An arginine stands near the start of an alanine-rich helix in the target, a DUF5130 family protein from Actinospica. This helix and a neighbouring strand form the site for a 70-residue minibinder. All structures and binding outcomes described here are a model's predictions, not measurements.

Target sequence: MAPGEATVIESAQIQRAIKIAEKRTGLNWSVFVGDLGAEPRAEALARHGALGPAAAESVLLAVDPAKHRLEIVTGSRARKRLDDRSCALAAASMAGTFAVRDLDGGIARGILALVEHVRRG

Starting binder: SFREEMEKFYEQLKKVLTSEDFKKPSGWEITIKMTFENEEEKEIFEKEFEPKIKKLEKKRGIEVYLEAVV

Predicted complex (target, then binder):
């Protein structure tokens, strides 16, 4: 069992936020918490691509708590409904929340904040 | 205009990064990806807005990785 996957599975807060986000937006939402390696942006992009056929409609939040890295990746179709500026503001806000060590809550709130900026398509 | 939209984004980002959550350096790093409609918009952002954003990031521990897409 990978540490990041176990952390996501154990967080009822994050899982609830994902279900709300999927129901309200019709997009796919995924969270990875764990080791993103030496090149965290590249790893987040690879993990997003590995989501398979639905990657284009997917939003990934990838968090490495040990390295203090957060990456948000949107697929090509998701990006038409959830713009880069909204993702940037959410990522910056989450970075502040994480500094006070509320990781699971910060991720959940970040997802729900992003949902409010998704355009109806 | 594009400049007006970017000024609004910069002010929003500045508000986030100067909030109570950032009274101390956060120690966190993020990528900010920006998609532009054309090369002209990308150049305006890089020349006029990226330097202002980089000033904000130093004390906040937030790295800005700029990715320009058309």
């Amino acid at each position: 069992m990978a540490p990041g996957e176990a952390t996501v599975i154990e967080s009822a807060q994050i899982q609830r936020a994902i279900k709300i986000a999927e129901k309200r937006t019709g997009l796919n939402w995924s969270v990875f918490v764990g080791d993103l390696g030496a090149e965290p942006r590249a790893e987040a992009l690879a993990r997003h691509g590995a989501l398979g056929p639905a990657a284009a409609e997917s939003v990934l939040l990838a968090v490495d708590p040990a390295k203090h890295r957060l990456e948000i990746v949107t697929g090509s179709r998701a990006r038409k409904r959830l713009d880069d500026r909204s993702c940037a503001l959410a990522a910056a806000s989450m970075a502040g929340t994480f500094a006070v060590r509320d990781l699971d809550g910060g991720i959940a709130r970040g997802i729900l904040a992003l949902v409010e900026h998704v355009r109806r398509g | 205009s594009f400049r007006e939209e970017m000024e609004k984004f910069y002010e929003q980002l500045k508000k986030v990064l100067t909030s109570e959550d950032f009274k101390k350096p956060s120690g966190w790093e993020i990528t900010i990806k920006m998609t532009f409609e054309n090369e002209e918009e990308k150049e305006i952002f890089e020349k006029e807005f990226e330097p202002k954003i980089k000033k904000l990031e130093k004390k906040r521990g937030i790295e800005v990785y700029l990715e320009a897409v058309v």

The arginine is the target's R85, and the binder's first helix runs past it and along target L89 and A92. The binder's first strand pairs with the target's through backbone hydrogen bonds to H68 and L70. Each round alters the incumbent, the best design so far, which stays in place unless a variant surpasses it.

Round 1 makes Q12->G and L13->M in the first helix, where both residues rest on target L89, and M34->I and T35->V in the first strand. M34 grazes target D84 and R85, and T35 hydrogen-bonds to D84. Predicted binding is greatly reduced. M13 adds target A88 and A92, but G12 nearly loses L89 and V35 keeps only the backbone bond. Glycine may also weaken the helix, though no single change can be blamed.

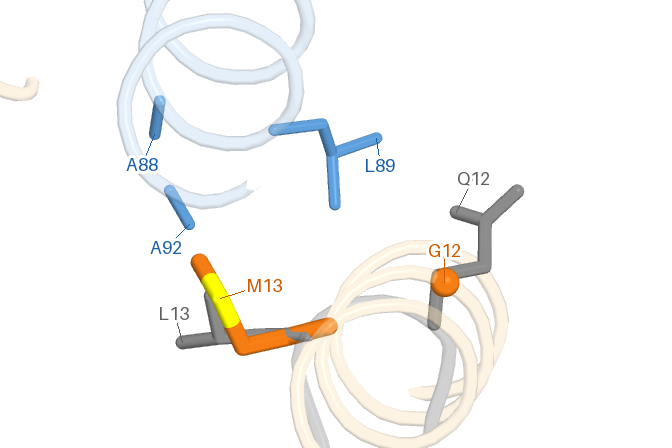
L13->M and Q12->G beside target A88, L89 and A92, with old side chains gray, new ones orange and target residues blue. Only one of the repeated predictions is pictured each time, with dashes for its possible hydrogen bonds; the text counts only contacts that most of the models share.

Round 2 combines V16->A, L17->M, I30->V and I32->L. In the helix, V16 lies against target A92 and S93, and L17 brushes A92. In the strand, I30 covers target L70, A91 and A92, and I32 covers A88. The variant is predicted to bind worse. Most contacts persist, but V30 no longer reaches A92, and the binder's loop slips from target A95 and partly from G96. Smaller side chains may fill the space over these alanines less well.

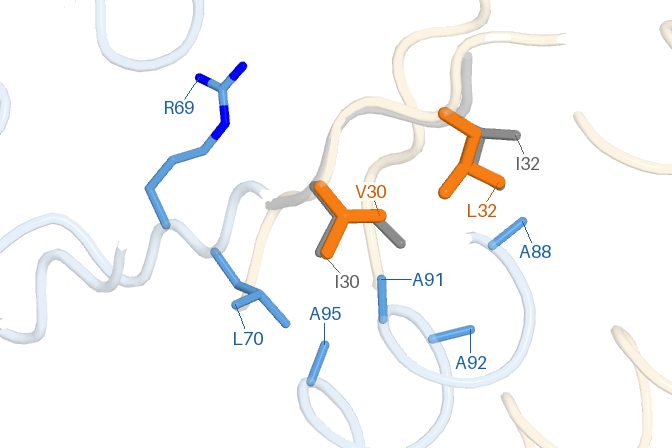
I30->V and I32->L near target L70, A88, A91 and A92.

Round 3 introduces K33->A in the first strand and E41->Q, E43->K and E57->F in the second helix. K33 sits near the like charge of target R79, while the glutamates have no lasting partner on the target. The calculation favors this variant, and it becomes the incumbent with all four changes. F57 and binder L17 now meet target A92, and binder E67 forms a salt bridge with target R41. Better burial of A92 and relief of repulsion are both candidate explanations.

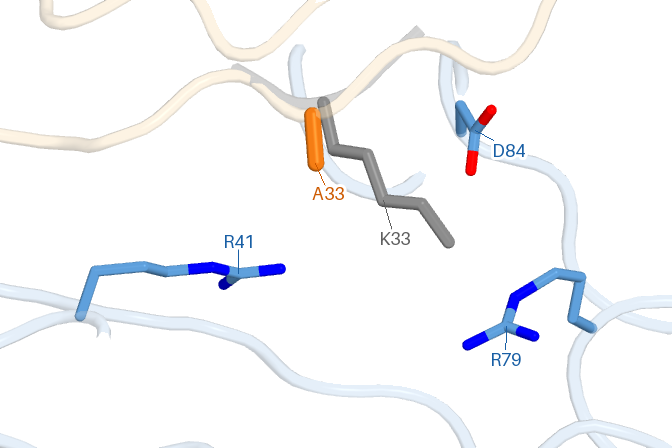
K33->A with target R41, R79 and D84.

Round 4 tests F9->I, L13->R, S26->D and Y65->W. F9 lies across target R85 and A88, and L13 against L89. The loop residue S26 hydrogen-bonds to the backbone of target A95, and Y65, in the second strand, leans on target R69. By the model, this variant is far less likely to bind. It cannot be placed on the target reliably, so its contacts are unknown. Introducing charge beside a leucine and a backbone carbonyl could be costly, as could losing the F9 ring.

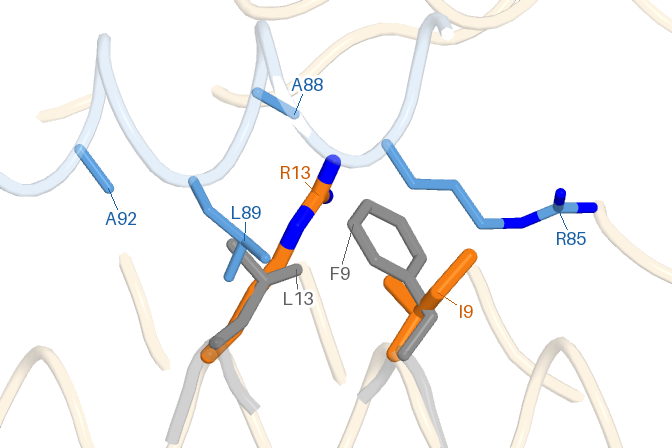
F9->I and L13->R, overlaid on the earlier design's pose, with target R85, A88, L89 and A92.

Round 5 applies P25->Y, S26->A, I30->K and I32->L. P25 skims target A99, S26 bonds to A95, I30 covers L70 and A91, and I32 covers A88. The set is predicted to be very harmful. Y25 gains target T97, F98 and A99, but A26 loses the hydrogen bond, K30 leaves L70, and L32 hardly reaches A88. The missing hydroxyl and a lysine in a nonpolar patch probably outweigh the added contact.

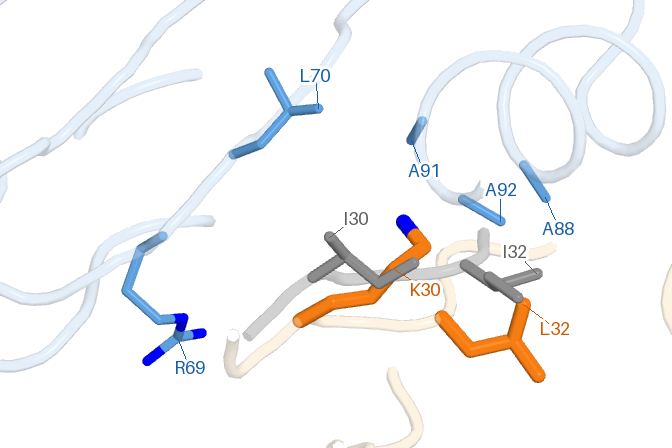
I30->K and I32->L near target L70, A88 and A91.

Round 6 brings K8->E, W28->F, E29->K and A33->K. K8 has no regular target contact, and A33 only grazes target R41 and D84. W28 nestles among target V63, P65, H68, R69, F98 and L103, while E29 pairs with the backbone of H68 and L70. The model disfavors the result. F28 trades some neighbours for others, K29 loses the bond to L70, and the new lysines lie beside target R69 and R79. Weaker strand pairing and added positive charge may together account for the loss.

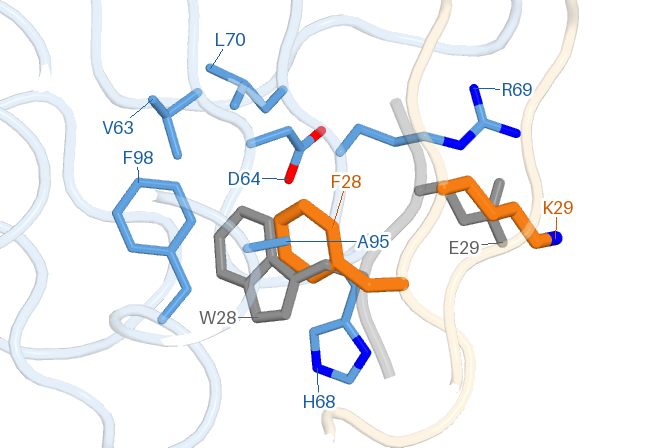
W28->F and E29->K among target V63, H68, R69, L70, A95 and F98.

Round 7 makes only F9->M, replacing the ring that lies over target R85 and A88. Predicted binding is sharply reduced. M9 keeps R85 but not A88, and binder M6, V16 and S26 also lose contacts. A broad, rigid ring seems to seat the helix in a way that flexible methionine cannot.

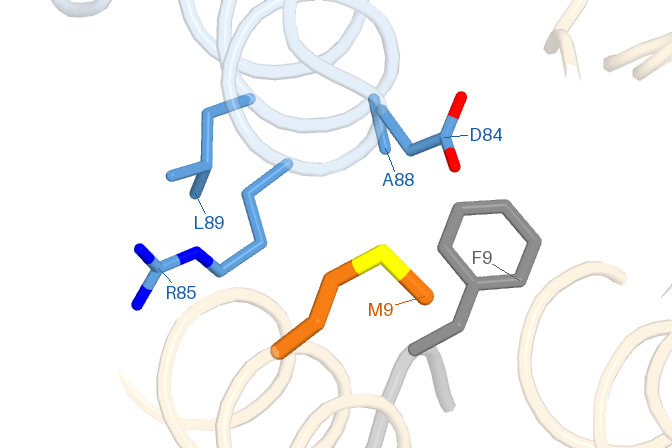
F9->M with target D84, R85, A88 and L89.

Round 8 joins F9->D to F22->W, E29->Q and I30->L. F9 covers target R85 and A88, the loop's F22 touches A95 and G96, E29 pairs with the target strand, and I30 meets L70 and A91. The variant is predicted to bind much worse. Q29 and L30 preserve their contacts, while W22 loses A95. D9 forms a salt bridge with R85 but gives up A88, and binder E5 and M6 both lose R85. The new charge pair apparently cannot stand in for the ring.

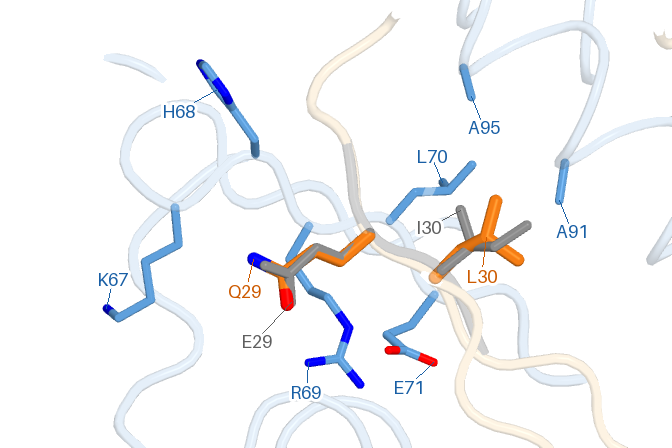
I30->L and E29->Q near target H68, R69, L70, E71 and A91.

Round 9 again removes the ring from target R85 and A88 with F9->D, adding V16->I, T35->R and E67->Q. V16 touches target A92 and S93, T35 bonds to D84 through the backbone, and E67 pairs with R41. The calculation strongly disfavors the combination. D9 again bridges to R85, but I16 loses S93, Q67 loses the salt bridge, and R35 crowds the like charge of target R79. Losing F9 may be enough to explain the result.

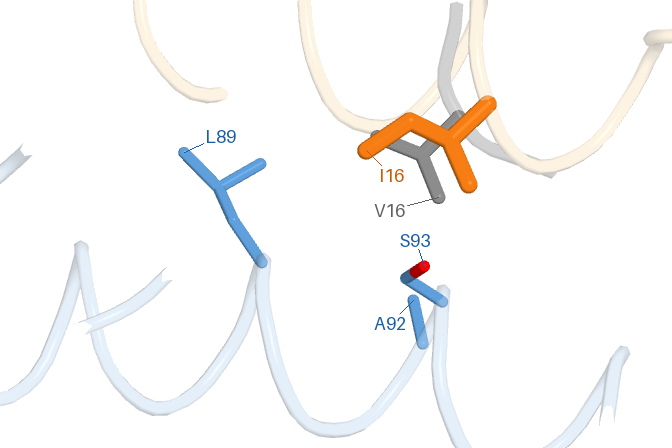
V16->I with target L89, A92 and S93.

Round 10 tries Y65->W alone, at the ring that leans on target R69. The change is predicted to be harmless but brings no gain, and the incumbent stays. W65 keeps the contact, and binder E29 gains a salt bridge with R69. Either ring can presumably lie against the arginine.

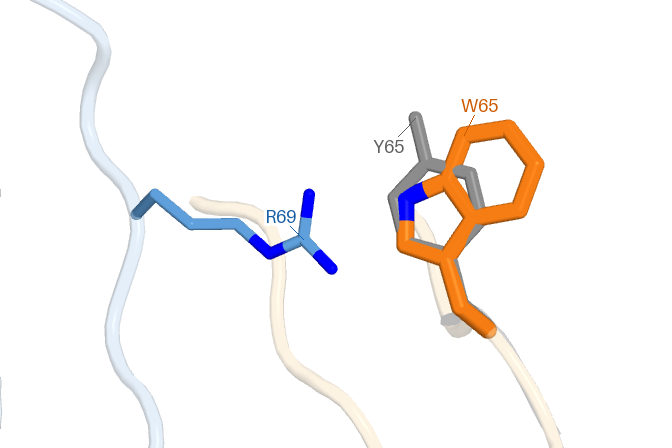
Y65->W beside target R69.

Round 11 comprises L13->F, G27->I, I62->V and Y65->F. L13 touches target L89, the loop's G27 makes a backbone bond to H68, I62 rests on A95, and Y65 on R69. This design is less likely to bind, by the model. F13 adds A88 and A92 and V62 keeps A95, but I27 exchanges its bond for nonpolar contact and F65 leaves R69. One possibility is that the loop needs a backbone shape that comes easily to glycine.

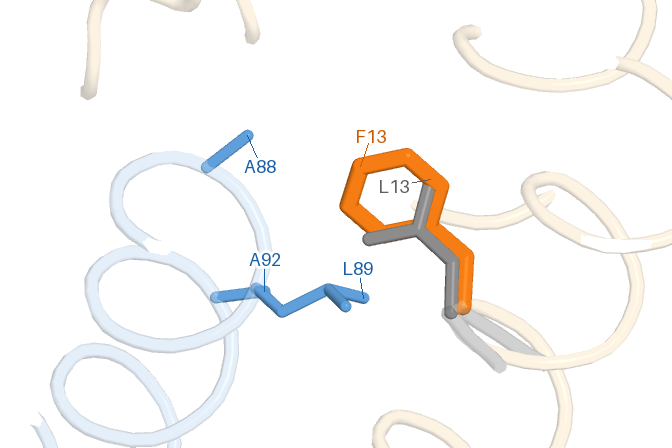
L13->F with target A88, L89 and A92.

Round 12 restores the original lysine with A33->K, where alanine just reaches target R41 and D84. Predicted binding is essentially unchanged, and A33 is retained. K33 again approaches target R79, and binder E67 loses its salt bridge, while T35 gains a hydrogen bond to D84. The gain in round 3 therefore probably comes from the second helix, with F57 the likeliest source, although it is never tested alone.

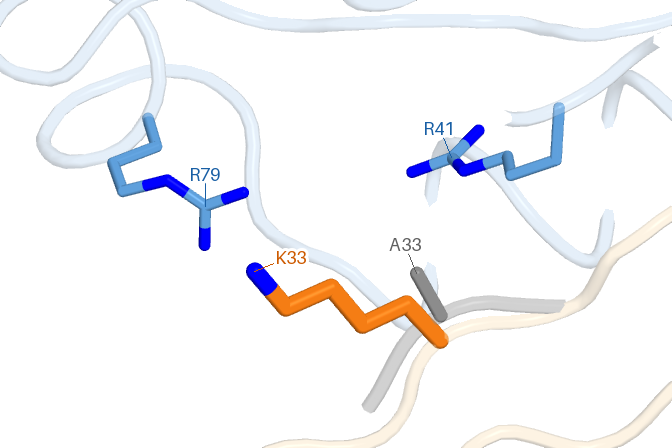
A33->K with target R41 and R79.

Round 13 makes S26->L, at the serine bonded to the backbone of target A95. The variant is predicted to bind far worse. L26 only brushes target H68 and A99, and binder Y65 and E67 lose their contacts with R69 and R41. Together with the aspartate and alanine variants, this suggests that the loop needs a small, neutral hydrogen-bond donor here.

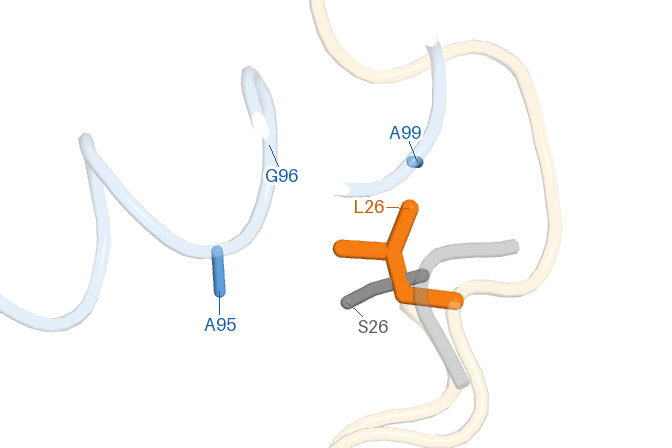
S26->L with target A95, G96 and A99.

Round 14 tests W28->A, removing the large side chain lodged among target V63, P65, H68, R69, F98 and L103. By the model, binding is about as likely as before, and W28 stays. A28 touches only F98, but the loop finds other contacts: binder K23 reaches target V100, and S26 swaps its bond to A95 for a backbone bond to H68. This may compensate, and it shows that a residue with many neighbours can still be dispensable in the prediction.

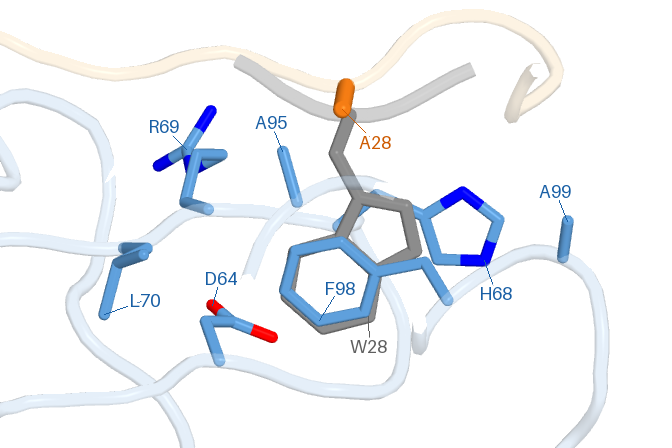
W28->A among target H68, R69, L70, A95 and F98.

Round 15 makes D21->H at a loop residue that grazes target G96. The calculation has no real preference, so D21 remains. H21 makes no persistent contact, consistent with a position at the rim of the interface.

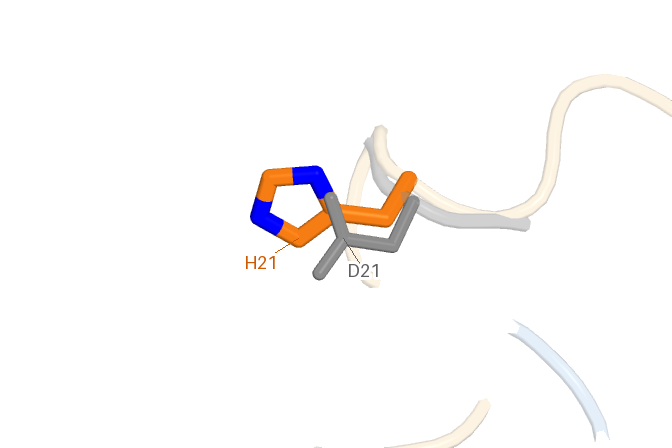
D21->H, with no target residue close enough to be drawn.

Round 16 makes L66->V in the second strand, where leucine has no regular contact with the target. Predicted binding is improved, and the variant becomes the incumbent. V66 also stays clear of the target, so contacts do not explain the gain. Valine suits strands and might steady the one carrying binder Y65 and E67.

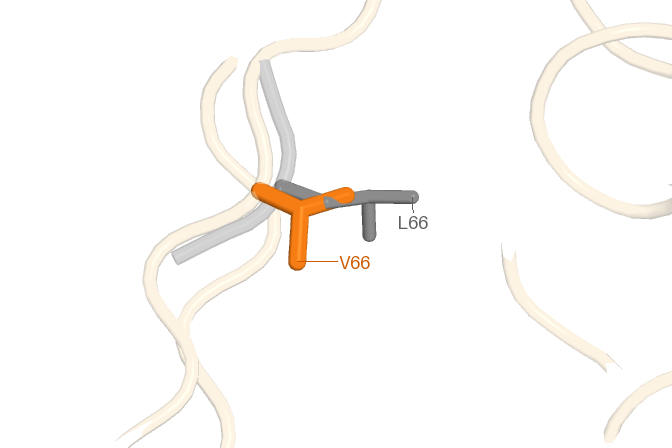
L66->V, with no target residue near enough to appear.

The best design overall carries K33->A, E41->Q, E43->K, E57->F and L66->V, and is predicted to bind far better than the start, with a confidently modelled interface.

Final binder: SFREEMEKFYEQLKKVLTSEDFKKPSGWEITIAMTFENEEQKKIFEKEFEPKIKKLFKKRGIEVYVEAVV

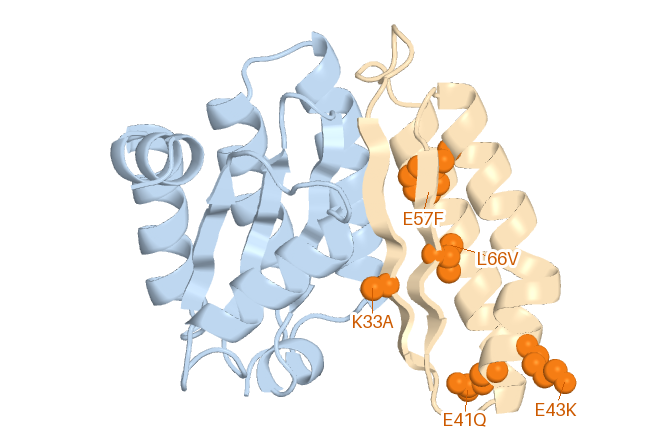
The final complex, with the target pale blue, the binder pale orange and side chains that differ from the start as orange spheres.

The predictions favor a binder that covers the target's alanine-rich helix with nonpolar side chains and pairs with its strand. The clearest requirements are phenylalanine at binder position 9, over target R85 and A88, and serine at 26, near the backbone of target A95. Each loses heavily in predicted binding when replaced alone.

Evidence from grouped changes is less certain. It supports binder L13 on target L89, binder V16, L17 and F57 around target A92, and isoleucines at 30 and 32 over target L70, A91 and A88. It also supports keeping G27 and E29, whose backbones bond to the target strand. Away from the interface, valine is favored over leucine at 66. Binder positions 21, 28, 33 and 65 each tolerate the replacement tried alone.

The predictions argue against trading the ring at 9 for a flexible chain or a salt bridge, and against losing the hydroxyl at 26. More tentatively, they disfavor charge at 13 or 30, glycine within the first helix, and accumulating positive charge near target R69 and R79.